Student: A phenylalanine sits in a loop at this site, among residues otherwise supplied by helix and strand. The target is the hydrogenase maturation factor HypA from Nguyenibacter vanlangensis.

Its sequence is: MHEMSLAENLLALIEEESRKQGFRCVHTVTVAIGVLGPVEPMALQFCFAAVARGTLAHKARLQIETVPANGFCPDCGYTGSVTEWHQDCPRCALANLVVTGGDDFFLTGLEVI

The starting minibinder is: GKYKKAILLVYVDLNGDDDDYELVFEEEVDVENEEDLEKARKRLRRIREEVKKKYKGKAKISSVLIVDREEN

Computed backbone of the complex, before any changes:
């Protein structure tokens, strides 16, 4: 499962940082995922809770933030965020947005003790 | 105060393989309040953009803010 592998890697990174920084308990883990990408937030939540069991992150809240893709309309010059595949241009209503990004996965923050 | 420090980290992933992150920047700052923390967030964003320019957009760049708080 893709989300299980991501959760395992996320925990490994947290454990490595714990060894370097000396924190013993993780209260919050914040990740950003691309809104158009393959990561399912609820599956990631479940997988992280499972891999975190019995670790310094066992009580951690996983905060998942979504990152929009970028869109460009070649007909009217609109630029802006895109949150769905095949989104119409909000300025001219044509189904022509050129979409970039939106498939990211990042650890962005930890709150620790 | 409730805060002790923040740690600013920037990682680079050249292959898009989520297991292959390399740490390219690390800085620890003392923080006493939310204003210090916001300054740290702004600094991290600036450093992330500098690293992104260095790799000319050919790598995934991620940044992590670790907030280390006092036990209560």
């Amino acid at each position: 499962m893709h989300e299980m592998s991501l959760a395992e890697n996320l925990l490994a990174l947290i454990e490595e940082e714990s060894r370097k920084q000396g924190f013993r308990c993780v209260h919050t883990v914040t990740v950003a995922i691309g809104v158009l990408g393959p990561v399912e937030p609820m599956a990631l939540q479940f997988c992280f809770a499972a891999v975190a069991r019995g670790t310094l992150a066992h009580k951690a809240r996983l905060q998942i933030e979504t990152v929009p893709a970028n869109g460009f309309c070649p007909d009217c010059g609109y630029t802006g965020s895109v949150t769905e595949w095949h989104q119409d241009c909000p300025r001219c209503a044509l189904a022509n947005l050129v979409v970039t990004g939106g498939d990211d996965f990042f650890l962005t923050g930890l709150e620790v003790i | 105060g409730k805060y002790k420090k923040a740690i600013l980290l920037v990682y680079v992933d050249l292959n898009g393989d989520d297991d292959d992150y390399e740490l390219v920047f690390e800085e620890e700052v003392d923080v006493e309040n939310e204003e210090d923390l916001e300054k740290a967030r702004k600094r991290l964003r600036r450093i992330r953009e500098e690293v992104k320019k260095k790799y000319k957009g050919k790598a995934k760049i991620s940044s992590v803010l670790i907030v280390d708080r006092e036990e209560n």

How do they meet?

Tutor: Every structure and effect here comes from computation, with nothing measured by experiment. The binder's third strand pairs with a target strand, through backbone hydrogen bonds from binder L65, V67 and R69 to target T108, L110 and V112. Its first two strands meet E17 and Q21 on the target's helix. Each mutant is built on, and compared with, the best design so far, called the template.

Student: Binder V64, on the third strand, rests against target L107 and T108. What does V64->A do?

Tutor: Predicted affinity falls, so valine stays. Alanine reaches the same residues, but probably covers less of their surface.

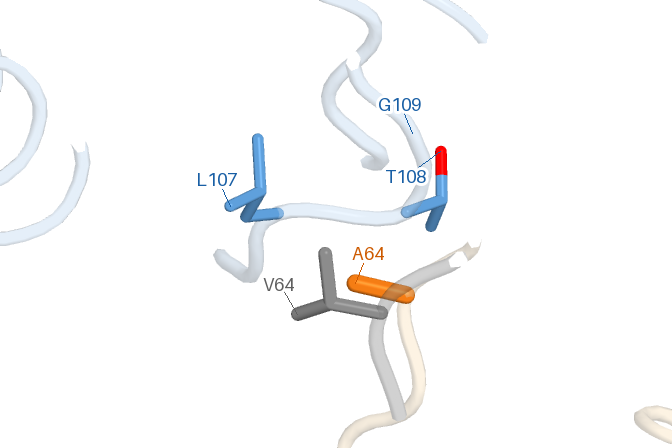
V64->A beside target L107 and T108, with the old side chain gray, the new one orange and target residues blue. In every panel, a dashed line is a polar contact in that particular model; the description keeps to bonds found in a majority of the models.

Student: What about I66->F + V67->R? Binder I66 nestles among target E17, L110, V112 and that loop phenylalanine, F23, while V67 pairs with the target's backbone.

Tutor: The modelled interaction gets much weaker, and the template stands. No reliable bound arrangement emerges. The new ring may crowd the site, though either substitution could be responsible.

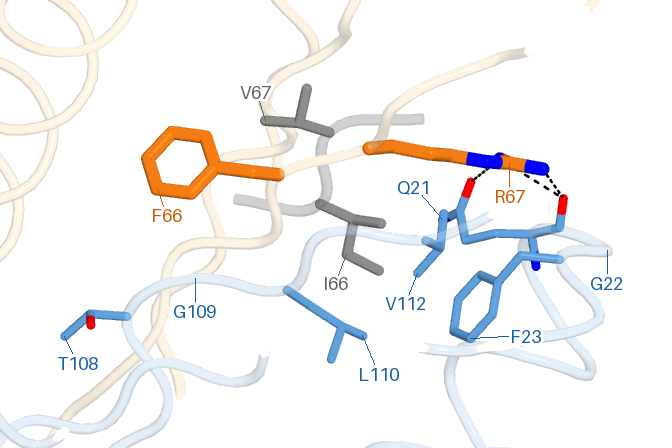
I66->F + V67->R with target Q21, F23, L110 and V112.

Student: In D19->V + R69->L, the binder's loop aspartate grazes target N9, and its arginine lies against target E111 and forms a salt bridge with it. What happens?

Tutor: Predicted affinity rises, and this mutant becomes the template. L69 still touches E111 and keeps the backbone bond to target V112, while V19 has no lasting contact. The salt bridge appears dispensable, but the contacts don't explain the gain or show which substitution supplies it.

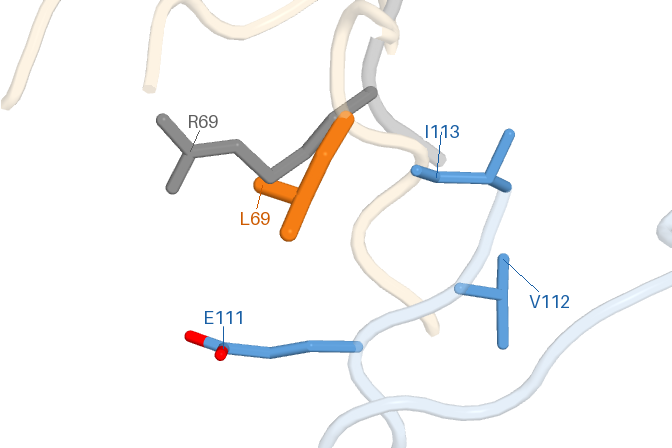
R69->L near target E111, V112 and I113.

Student: Binder S62, on the third strand, touches target F106. How does S62->M fare?

Tutor: It is predicted to bind far more weakly and is not adopted. Methionine reaches target L13 and L107 as well as F106, so the contacts offer no explanation for the loss.

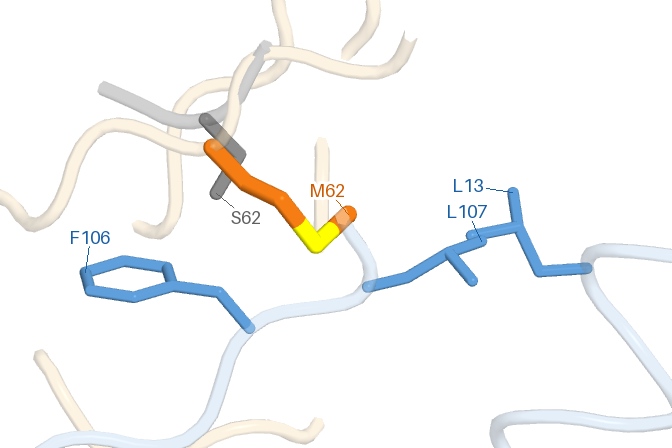
S62->M with target L13, F106 and L107.

Student: And I7->T + I66->M? Binder I7, on the first strand, leans on target Q21, and I66 sits by target F23.

Tutor: Predicted affinity falls steeply, so both isoleucines remain. The binder cannot be placed with confidence. Losing their packing is a plausible cause, but the two effects aren't separated.

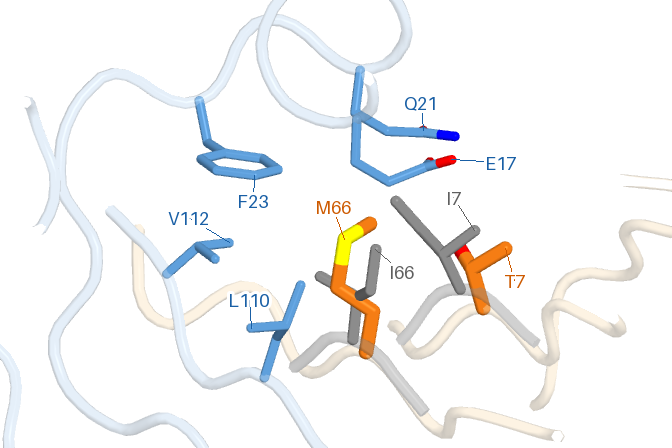
I7->T + I66->M among target E17, Q21, F23, L110 and V112.

Student: Binder L23, on the second strand, just brushes target K20, and V67 contributes backbone bonds. What comes of L23->M + V67->I?

Tutor: The modelled interaction is about unchanged, and the template is kept. M23 still only skims K20. I67 preserves the pairing and adds contact with target E111, without evident benefit.

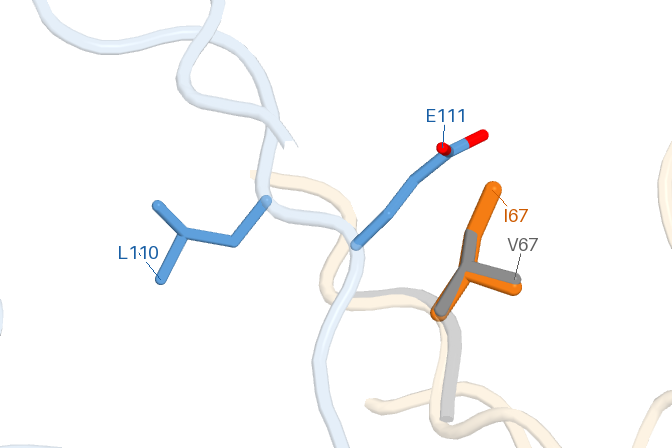
V67->I beside target L110 and E111.

Student: I47, in the binder's helix, has no consistent contact with the target. What does I47->A do?

Tutor: This mutant is predicted to bind much more weakly and is set aside. It yields no dependable complex. Perhaps isoleucine supports the binder's own core, holding the sheet in shape for pairing.

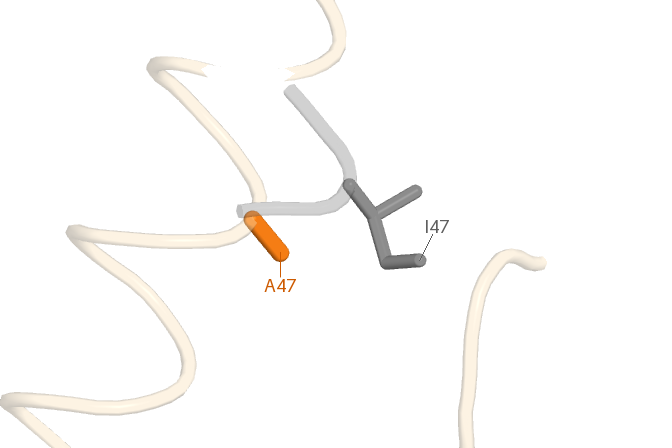
I47->A, with no target residue near enough to draw.

Student: Binder D68, on the third strand, lies against target V112. What about D68->V?

Tutor: The modelled interaction gets stronger, and V68 joins the template. Its partner is still V112. Valine likely suits that nonpolar neighbour better than a charged group does, and its branched shape favors a strand.

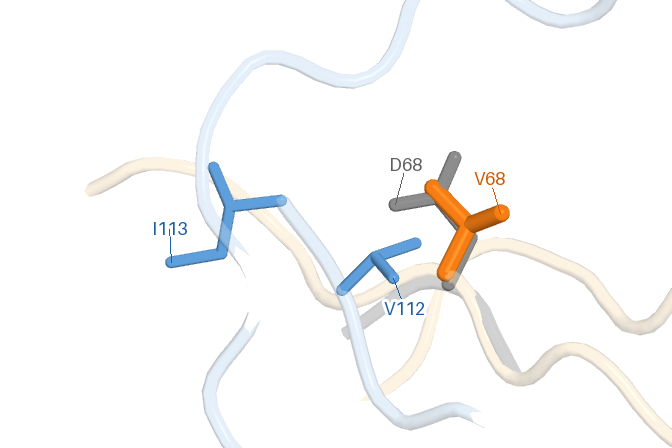
D68->V next to target V112 and I113.

Student: How about I66->W alone, where the isoleucine contacts target E17, F23, L110 and V112?

Tutor: There is a large fall in predicted affinity, so I66 stays. Tryptophan keeps those partners, and binder V68 now reaches F23. However, the hydrogen bonds from binder Y11 to target E17 and binder E26 to target Q21 disappear. The bulky ring may wedge the sheet away from the target's helix.

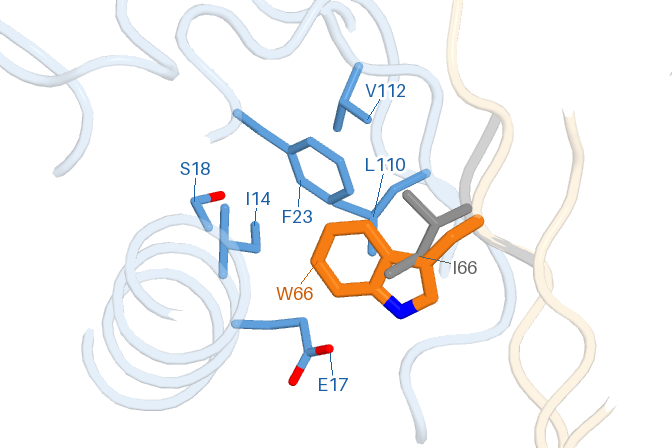
I66->W amid target E17, F23, L110 and V112.

Student: In this template, binder L23 has no regular target partner, and S62 touches target F106. What does L23->T + S62->M give?

Tutor: The pair is predicted to bind more tightly, and both are carried forward. T23 hydrogen-bonds to target K20, and M62 again spans target L13, F106 and L107. Methionine alone was very costly earlier, so its value seems to depend on context. T23 may help seat it, but V68 has also arrived since, and nothing isolates the threonine.

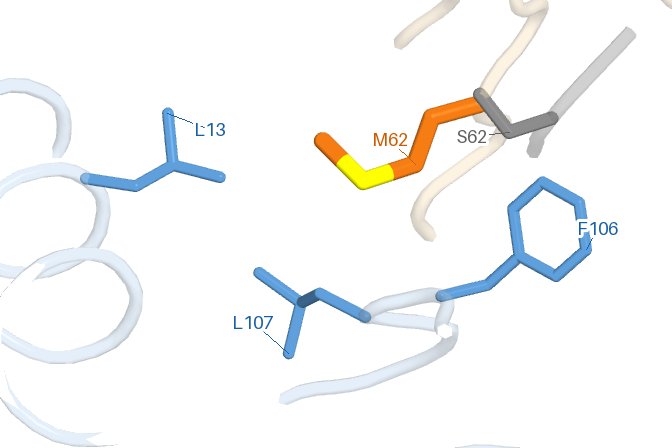
S62->M, from the paired mutant, with target L13, F106 and L107.

Student: And Y21->I + S63->A? Binder Y21, in a loop, lacks a stable contact, and S63 on the third strand lightly touches target L107 and T108.

Tutor: Predicted affinity holds about level, and neither is adopted. I21 stays uninvolved and A63 has the same faint contacts, suggesting that these side chains contribute little.

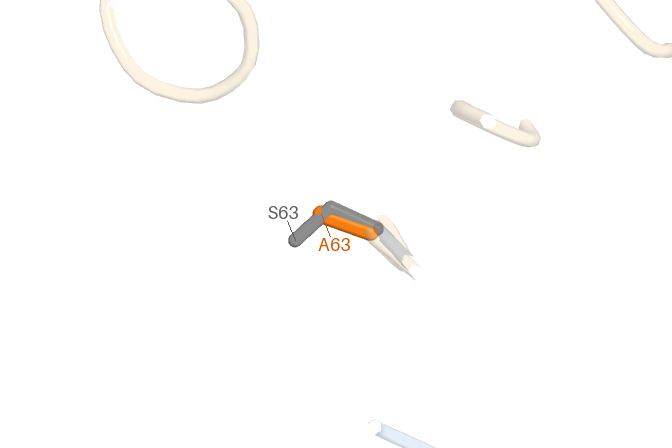
S63->A, with no target residue within drawing range.

Student: Binder D18, in a loop, grazes target N9. V67 now touches target E111 besides pairing with the backbone. What follows from D18->V + V67->K?

Tutor: The modelled interaction gets far weaker, leaving the template as it is. There is no trustworthy placement to inspect, and this pair alone cannot tell us which substitution matters.

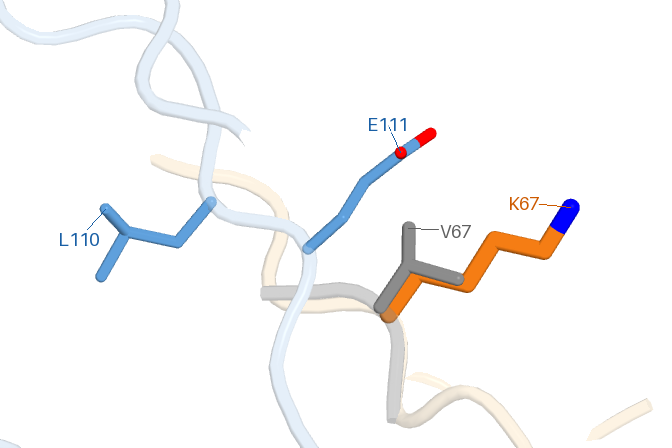
V67->K alongside target L110 and E111.

Student: What of E26->L + V68->G? Binder E26, on the second strand, hydrogen-bonds to target Q21, and V68 rests on target V112.

Tutor: Predicted affinity drops sharply, and the mutant is discarded. How it would dock is uncertain. Glycine removes the side chain facing V112 and may loosen the strand, while leucine cannot make the glutamate's hydrogen bond.

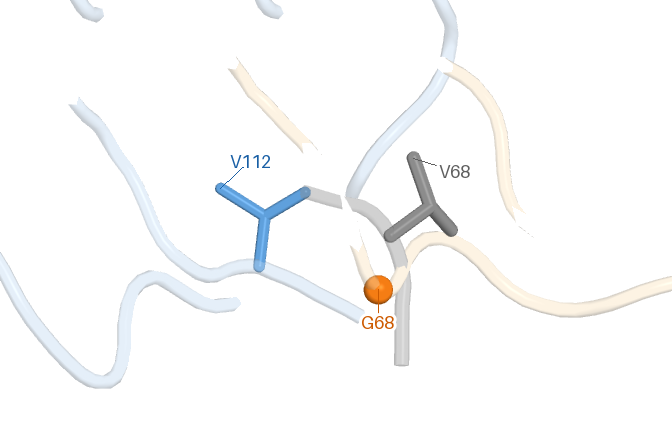
V68->G by target V112, with the mutant laid onto the template's pose.

Student: What does D18->V do by itself, given the aspartate's glancing contact with target N9?

Tutor: It is predicted to bind far more weakly, so D18 is retained. Again no convincing complex forms, so the earlier pair's loss need not come from lysine. So faint a contact hardly explains this; aspartate might shape the binder's loop.

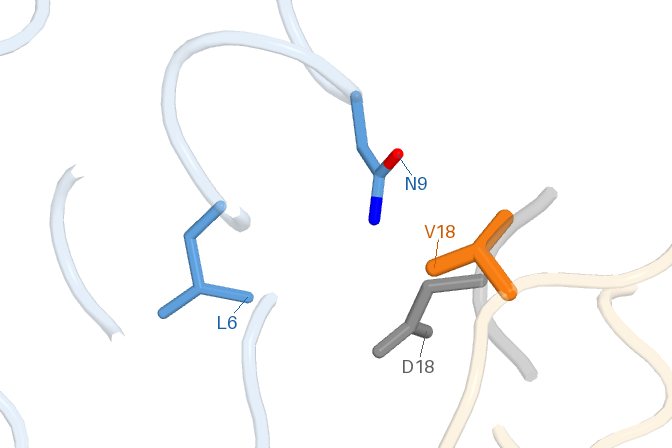
D18->V near target L6 and N9.

Student: On the first strand, binder I7 and L9 lie against target Q21 and E17, respectively. How does I7->Y + L9->R turn out?

Tutor: The modelled interaction gets weaker, and the template stays. Y7 touches and hydrogen-bonds to Q21, and R9 forms a salt bridge with E17. But binder E26 loses its bond to Q21, and I66 loses target F23. The new polar links apparently fail to repay what they displace.

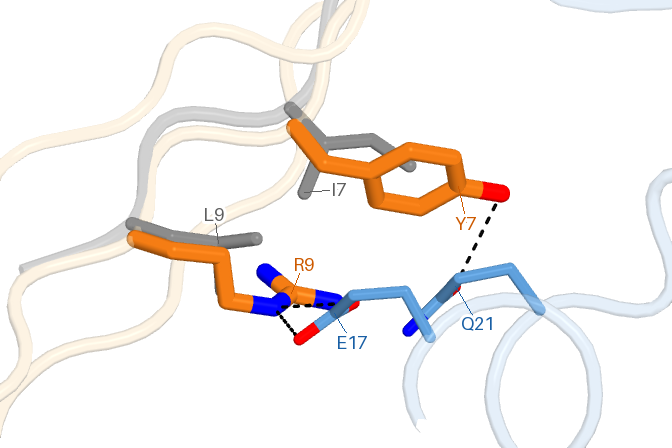
I7->Y + L9->R facing target E17 and Q21.

Student: E26->Y + I66->N alters the binder's hydrogen-bond partner for target Q21 and its contact with target F23, L110 and V112. What is the result?

Tutor: Predicted affinity falls a long way, and neither is kept. The binder finds no well-defined position. Polar asparagine probably suits that greasy patch poorly, although tyrosine may contribute.

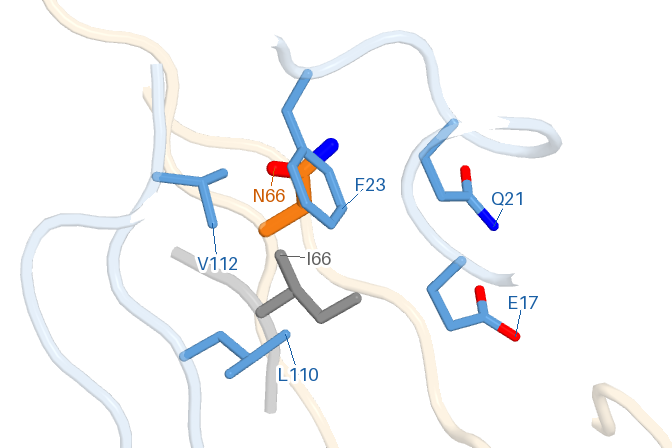
I66->N with target E17, F23, L110 and V112, the mutant overlaid on the template's pose.

Student: And E26->V + V64->Q, where binder E26 bonds to target Q21 and V64 covers target L107 and T108?

Tutor: Much weaker binding is predicted, so the template carries on. The bound geometry is unresolved. Together with the alanine result, this could mean position 64 prefers valine's compact nonpolar bulk, but glutamine isn't tested alone.

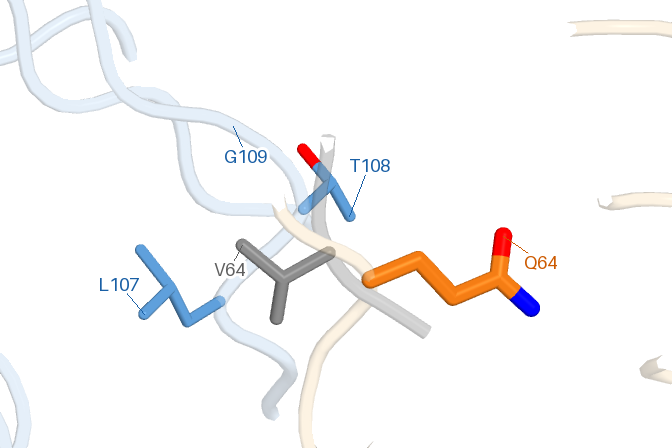
V64->Q by target L107 and T108, with the mutant placed in the template's pose.

Student: Binder V19 has no persistent contact, and E26 has its bond to target Q21. What about V19->Q + E26->M?

Tutor: Predicted affinity is essentially the same, and the template is unchanged. Q19 brushes target N9, and M26 only grazes Q21. That hydrogen bond therefore seems expendable, unless Q19 compensates.

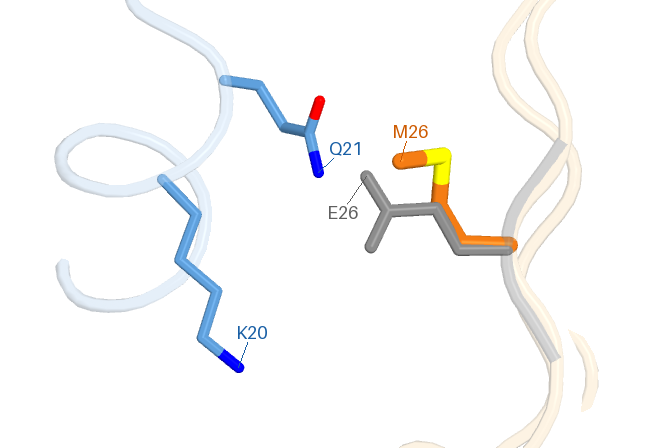
E26->M beside target K20 and Q21.

Student: What does I66->K do to the binder residue lodged among target E17, F23, L110 and V112?

Tutor: The modelled interaction gets much weaker, and isoleucine remains. The binder shifts, with K66 touching target Q21 and V112 and hydrogen-bonding to Q21's backbone. Binder L9 and Y11 take over from I7 and E26 at Q21, binder R41 forms a salt bridge with target E111, and T23 loses target K20. The charged lysine probably avoids the nonpolar patch, pulling the interface out of place.

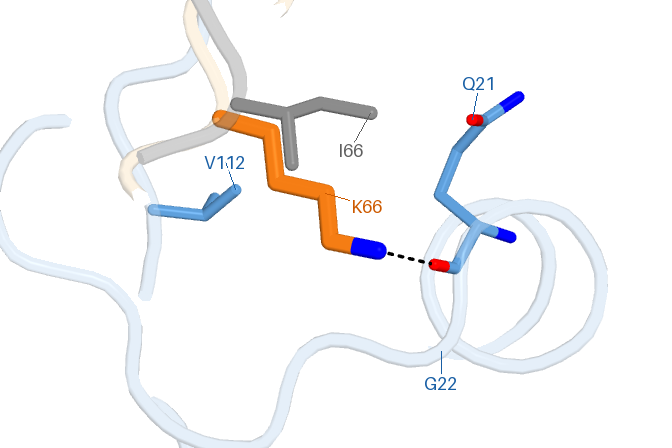
I66->K with target Q21, G22 and V112, the old binder laid onto the mutant's pose.

Student: Which design comes out best overall?

Tutor: The one carrying D19->V + L23->T + S62->M + D68->V + R69->L. It is predicted to bind far more tightly than the start, with a confidently modelled interface.

Its sequence is: GKYKKAILLVYVDLNGDDVDYETVFEEEVDVENEEDLEKARKRLRRIREEVKKKYKGKAKIMSVLIVVLEEN

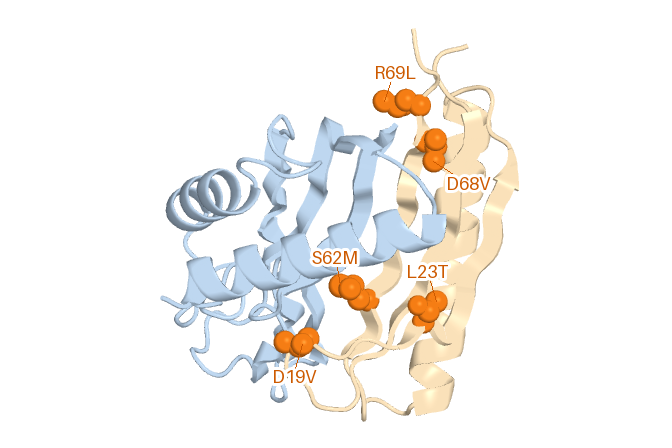
The whole final complex, target pale blue and binder pale orange, with side chains that differ from the start as orange spheres.

Student: So what does this target want from a binder?

Tutor: The predictions favor a strand whose backbone, at binder positions 65, 67 and 69, pairs with target T108, L110 and V112, and whose side chains are nonpolar and moderately sized. They favor valine at 64 against target L107 and T108, valine at 68 against V112, and isoleucine at 66 against F23, L110 and V112. Position 69 can do without a salt bridge.

Toward the target's helix, they favor keeping binder I7 and L9 for packing and Y11 for its hydrogen bond to target E17. Binder M62, reaching target L13 and F106, is favored only in the context that includes V68 and T23, which bonds to target K20.

The predictions disfavor extra bulk or charge at binder position 66, trimming V64, and polar contacts gained at the expense of existing packing. They also favor preserving binder I47 and D18, which seem to matter despite having little or no contact with the target.